Scientist: The target is a HEAT repeat protein from Sphingomonadaceae, possibly one domain of it: MFEDEIVEKLRRLEVTDCHQERNSLALELSDTKDPRLFDSLVRLIQRPELLNNRGTLLYCLENYDCSSIVDLLVHLVETGNFEVSAAAEIILDEQRLRQP

The starting binder is a nanobody: EVQLVESGGGVVQPGGSLRLSCAASGFTFSLRTMYWYRQAAGIERELIASITMGGKTNYVKSVKGRFTISRDNSENTMYLQMNSLRAEDTGLYYCAKLTREALGNLANGEPPLYYWGQGTLVTVSS

Predicted structure:
Amino acid sequence: MFEDEIVEKLRRLEVTDCHQERNSLALELSDTKDPRLFDSLVRLIQRPELLNNRGTLLYCLENYDCSSIVDLLVHLVETGNFEVSAAAEIILDEQRLRQP
Amino acid sequence: EVQLVESGGGVVQPGGSLRLSCAASGFTFSLRTMYWYRQAAGIERELIASITMGGKTNYVKSVKGRFTISRDNSENTMYLQMNSLRAEDTGLYYCAKLTREALGNLANGEPPLYYWGQGTLVTVSS
């Protein structure tokens, strides 16, 4: 994927109102491993209007070092629905981001 | 290796009580949501209760007010206190934990995959 395509898809990712399009863009951009996607995903999972539609976005975060967002992930475990909470919990566990 | 071992099942009369235990190993118990499922004969397993790492509990309507899920993180053990038992509570009771692969299943809109214990049998009979 060329730089211009990545930039346009990152832009579209943040503005789209369609959950299916947002998830599809996130998955496609995740394959590129572009570090700019991490910042977009972190912003998106905090948006109130997405509340129950953040599972795929969290799945894409698994590809990134999430050590800078441990507090956000813990918050999502406790406040999210089944999908969001499960996804945040798995990231914390698999990346060993919280010690007992 | 993830291991989940249920115990505490048995035969009780209607209105009786039982306490189930789930001993867990092979993962960081304190960081994971734990689930109780049950399965009556001829029926698919149904989720009945869950408890998050922070202690938040959820129950299905049929058990709410009668069953209490709890956890002891120092013992790596989850519990299910079952009171006011009824004939329809008869079945195999399983503890469960989501797999790592469950992220992919959830992202694809598919049912999540669990690790399961062997189950403990609860029979409510007069």

How does it sit?

Colleague: All structures and binding effects here are computed, not measured. Numbering is sequential along each chain, without an antibody scheme. The binder's CDR3 loop covers a helical surface, with Leu103 against target Tyr59, Glu62, Ala87 and Ile90. Binder Tyr35, Leu98, Leu106 and Pro112 surround target Phe82. Acidic target residues supply polar contacts: Glu89 and Asp93 pair with binder Arg32, Glu94 pairs with Arg100, and Glu78 hydrogen-bonds to Thr52.

Scientist: What does P112S in CDR3 do?

Colleague: Predicted affinity decreases, so the starting design stays. Proline rests against target Phe82, whereas the serine variant cannot be placed reliably. A small polar side chain probably gives up both the ring's nonpolar surface and its restraint on the loop.

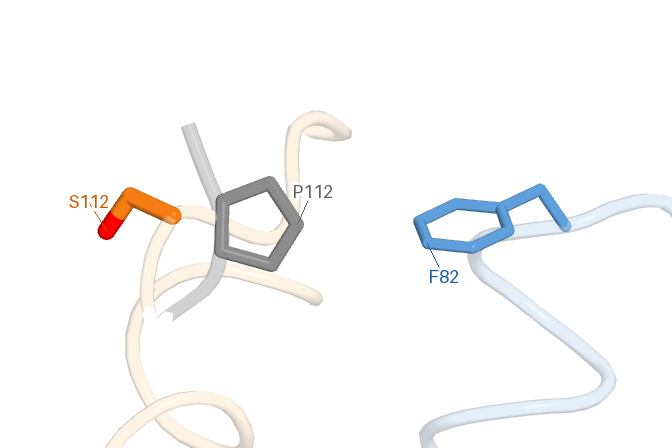
P112S laid onto the earlier pose beside target Phe82, with the old side chain gray, the new one orange and the target blue. These views use one predicted model apiece and draw its polar contacts as dashes; the text counts only contacts that most of the models share.

Scientist: And L31N+R100K, in CDR1 and CDR3?

Colleague: This variant is superior by the score and becomes the best design so far. Leu31 lies against target Arg98, while asparagine only grazes that region. Lys100 keeps arginine's contact with target Glu94 but lacks its salt bridge. Asparagine may suit the polar surroundings, but the contacts don't explain the gain, and neither swap can take sole credit.

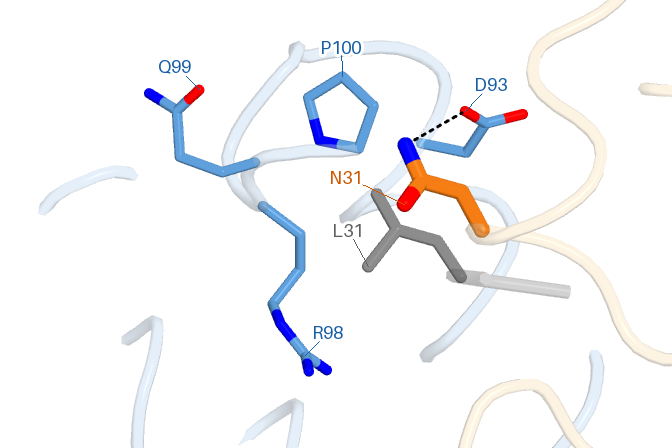
L31N with target Asp93, Arg98, Gln99 and Pro100.

Scientist: From there, what about R32F+K100R?

Colleague: It is inferior by the score, and neither swap is kept. Phe32 still touches target Glu89 and Asp93 but cannot form arginine's salt bridges. Arg100 gains a bridge to Asp93, though it also approaches the positive target Arg96. Binder Leu98 shifts from target Phe82 to Ala86. Either swap could be responsible.

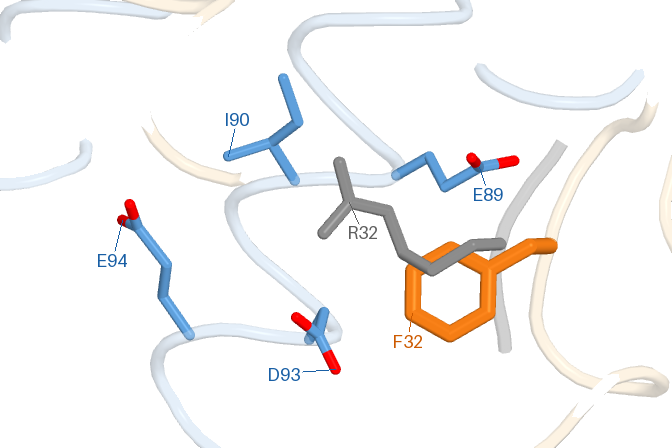
R32F with target Glu89, Ile90, Asp93 and Glu94.

Scientist: How does T33D+Y114K fare?

Colleague: Predicted affinity decreases sharply, and the pair is dropped. Thr33 in CDR1 hydrogen-bonds to target Glu89 through both backbone and side chain, while Tyr114 in CDR3 just brushes target Phe82. The variant has no dependable pose. Repulsion between aspartate and Glu89 is plausible, but the lysine may contribute too.

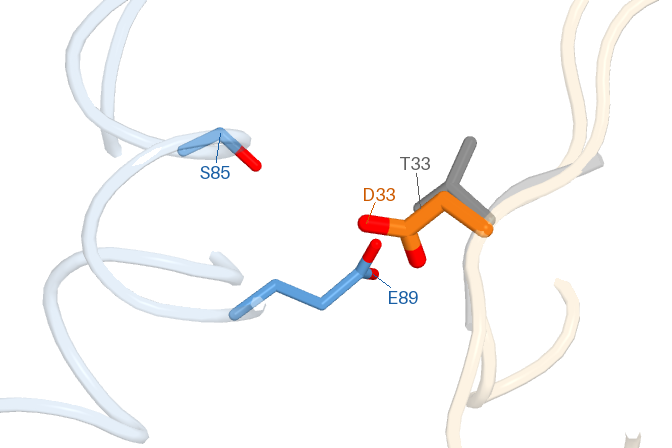
T33D laid onto the earlier pose, with target Ser85 and Glu89.

Scientist: What happens with R32F alone?

Colleague: By the score it is inferior, so arginine stays. The ring lies against target Glu89 and Asp93 without the salt bridges. Added contacts, from binder Asn31 to target Arg98 and binder Leu98 to target Ala86, don't compensate. This acidic patch seems to need positive charge more than bulk.

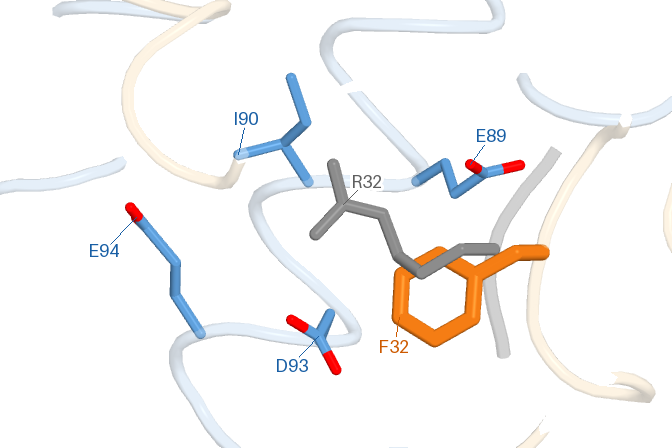
R32F beside target Glu89, Ile90, Asp93 and Glu94.

Scientist: What about T28K+K100H?

Colleague: Predicted affinity decreases, and both are set aside. Thr28 in CDR1 sits against the target's terminal Pro100, but lysine loses that contact and only skims target Asp93 and Gln99. Binder His100 still meets target Glu94, although histidine is mostly uncharged at neutral pH. The cost could come from lost packing, lost charge or both.

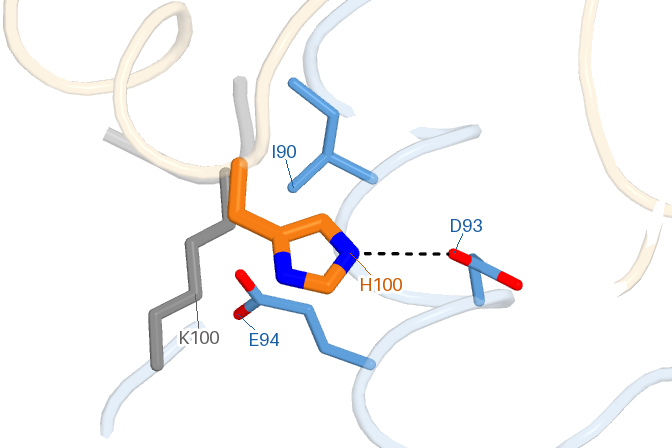
K100H with target Ile90, Asp93 and Glu94.

Scientist: And K56R in CDR2?

Colleague: Predicted affinity is essentially unchanged, so the swap isn't adopted here. Lysine hydrogen-bonds to the backbone of target Glu78. Arginine's broader head reaches the backbone of target Val77, Glu78 and Gly80, and it also rests on Glu78. Extra hydrogen bonds need not pay, perhaps because they replace bonds to water.

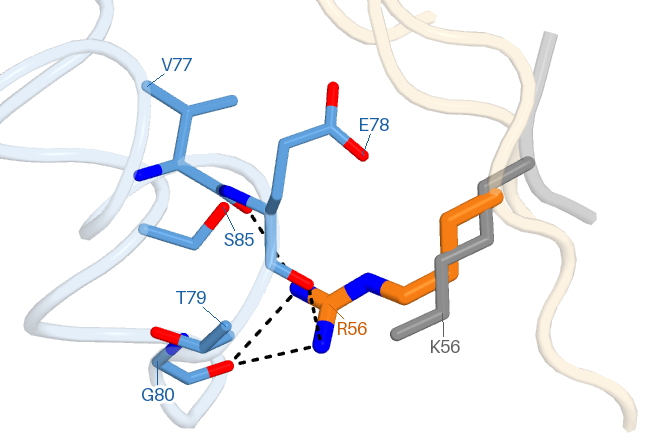
K56R with target Val77, Glu78, Thr79, Gly80 and Ser85.

Scientist: How does G104H+A107V in CDR3 compare?

Colleague: It is about level by the score, leaving the best design so far in place. Gly104 hardly reaches target Tyr59, while histidine packs against it and adds a hydrogen bond. Val107 keeps alanine's packing with target Thr56 and Tyr59 but loses the backbone hydrogen bond to Thr56. Binder Leu103 also loses target Glu62 and Ile90, so gains and losses may cancel.

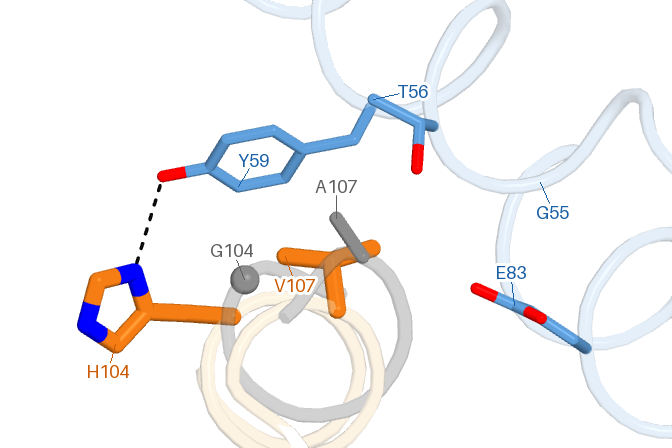
G104H+A107V with target Gly55, Thr56, Tyr59 and Glu83.

Scientist: What does T28L do?

Colleague: It decreases predicted affinity, and threonine is retained. Leucine gives up the contact with target Pro100 and makes only a glancing one with Asp93. Lysine also loses Pro100, which suggests that a compact side chain fits here better than a longer one.

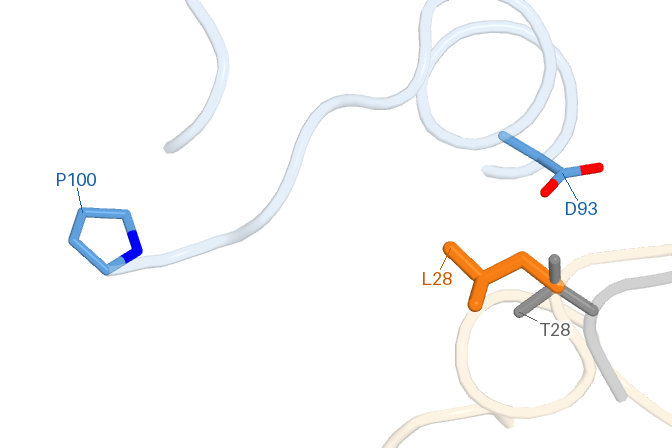
T28L with target Asp93 and Pro100.

Scientist: And K100N?

Colleague: That variant is inferior by the score, so lysine stays. Asparagine preserves the packing with target Glu94, adds a hydrogen bond to it and touches target Ile90. Those contacts don't account for the decline. Losing a positive charge near acidic residues might, since attraction extends beyond salt-bridge distance.

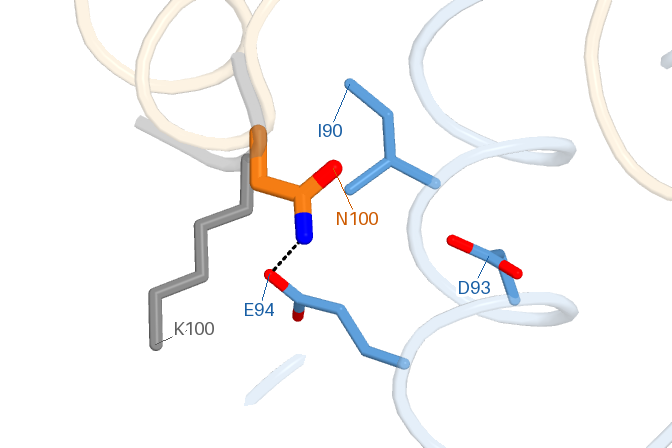
K100N with target Ile90, Asp93 and Glu94.

Scientist: What comes of K56R+A102S?

Colleague: Predicted affinity increases, making this the best design so far. Arg56 again extends lysine's backbone bonding from target Glu78 to Val77 and Gly80. Ser102 in CDR3, like alanine, scarcely meets target Ile90, and binder Leu98 gains contact with target Ala86. Since K56R alone is neutral, serine appears to matter, by itself or together with arginine, though its own contacts don't show why.

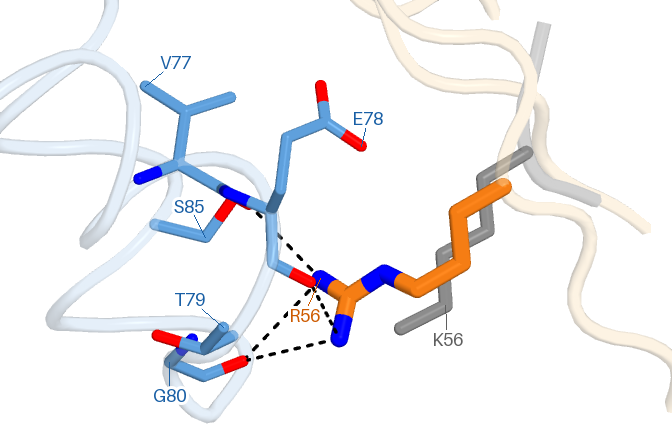
K56R beside target Val77, Glu78, Thr79, Gly80 and Ser85.

Scientist: How does R32F behave in this background?

Colleague: It is again inferior by the score and is not kept. Packing with target Glu89 and Asp93 survives, but the salt bridges go. Binder Asn31 also loses the hydrogen bond it now makes to the backbone of target Arg98. The preference for charge at position 32 seems to hold across backgrounds.

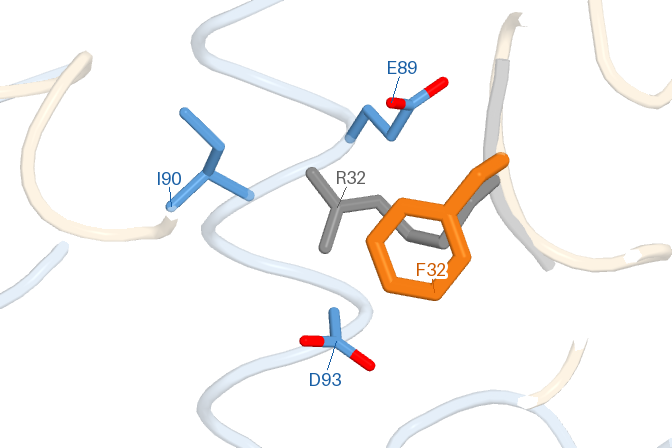
R32F with target Glu89, Ile90 and Asp93.

Scientist: What about N31D+L103V?

Colleague: Predicted affinity decreases, so neither carries forward. Asp31 trades the hydrogen bond to target Arg98's backbone for a salt bridge with that residue, but sits near the negative target Asp93. Val103 touches the same residues as leucine, though a shorter side chain may fill the space less well. Binder Thr28 loses target Pro100, and binder Ala107 loses its backbone bond to target Thr56. The two swaps' effects can't be separated.

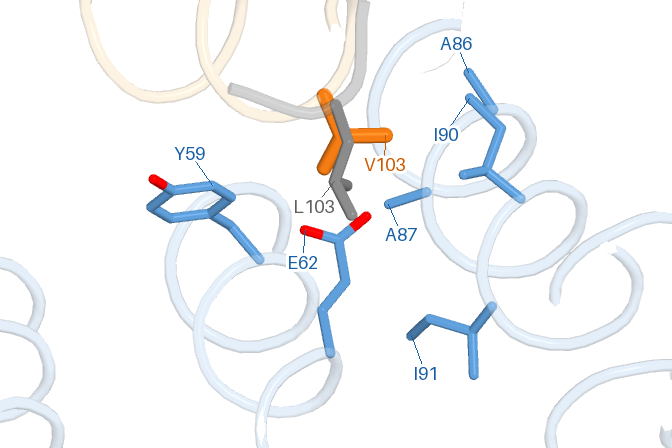
L103V with target Tyr59, Glu62, Ala86, Ala87, Ile90 and Ile91.

Scientist: And T33N?

Colleague: This swap is superior by the score and joins the best design so far. Asparagine keeps the backbone hydrogen bond to target Glu89 and packs against that residue, while the side-chain hydrogen bond moves from Glu89 to target Ser85. Binder Met53 also gains contact with target Val74. The neutral amide probably helps by reaching a polar partner without placing negative charge beside Glu89.

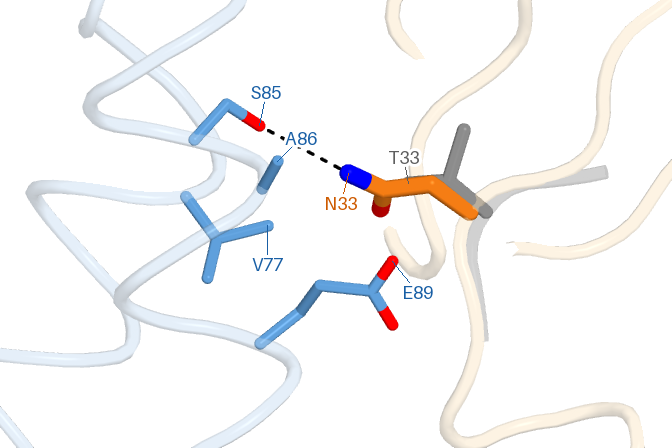
T33N with target Val77, Ser85, Ala86 and Glu89.

Scientist: What does N33L+G55P do?

Colleague: It decreases predicted affinity and is discarded. Leu33 keeps the backbone bond to target Glu89 and touches Ser85, but its side chain cannot hydrogen-bond. In CDR2, Gly55 lightly touches target Glu78, while proline has no lasting contact. Binder Arg32 loses its packing and bridge with Glu89 and approaches the positive target Arg98. New contacts, including binder Leu47 on target Phe82, don't offset this. Lost polarity or a stiffened CDR2 could be the cause.

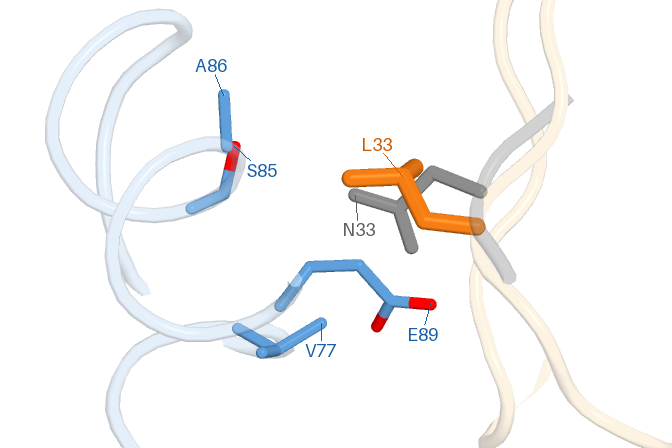
N33L with target Val77, Ser85, Ala86 and Glu89.

Scientist: How about T52F in CDR2?

Colleague: By the score it is inferior, so Thr52 remains. Its hydrogen bond to target Glu78 gives way to a ring lying against target Ser85. A small hydroxyl-bearing side chain apparently suits this polar spot better than aromatic bulk.

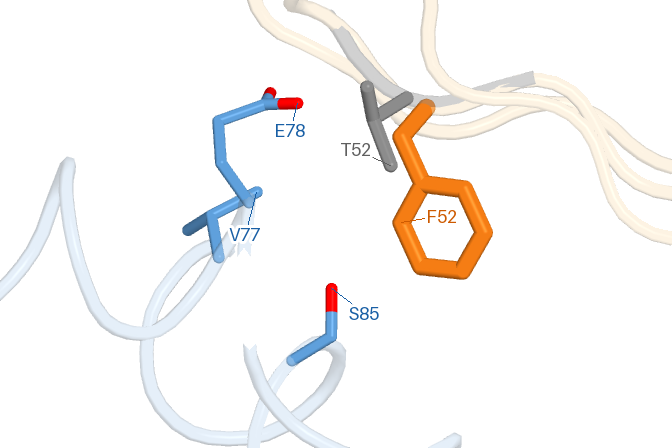
T52F with target Val77, Glu78 and Ser85.

Scientist: Which design is best overall?

Colleague: The one carrying L31N+T33N+K56R+R100K+A102S. It is far superior to the start by the score, and its interface is predicted with confidence. Its sequence is: EVQLVESGGGVVQPGGSLRLSCAASGFTFSNRNMYWYRQAAGIERELIASITMGGRTNYVKSVKGRFTISRDNSENTMYLQMNSLRAEDTGLYYCAKLTKESLGNLANGEPPLYYWGQGTLVTVSS

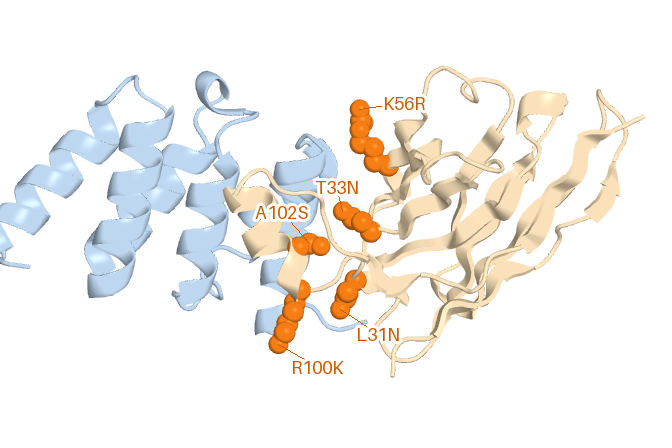
The whole final complex, with the target pale blue, the binder pale orange and side chains that differ from the start as orange spheres.

Scientist: So what does this target want from a binder?

Colleague: The predictions favor nonpolar packing bordered by polar and positive side chains. Binder Tyr35, Leu106 and Pro112 enclose target Phe82, Leu98 meets target Ala86, and Leu103 covers the patch around target Tyr59 and Ile90. Of these, only Pro112 is tested alone.

Along the target's acidic residues, they favor binder Arg32 bridging Glu89 and Asp93, and a positive Lys100 beside Glu94. Compact, neutral polar residues suit the nearby binder positions: Asn33 for target Ser85, Thr52 for target Glu78 and Thr28 against target Pro100. Binder Asn31, Arg56 and Ser102 are supported only as members of paired swaps.

They disfavor phenylalanine at 32 or 52, longer side chains at 28, serine at 112 and loss of charge at 100. Aspartate at 31 or 33 also looks risky beside the target's own acids, though that evidence comes from pairs.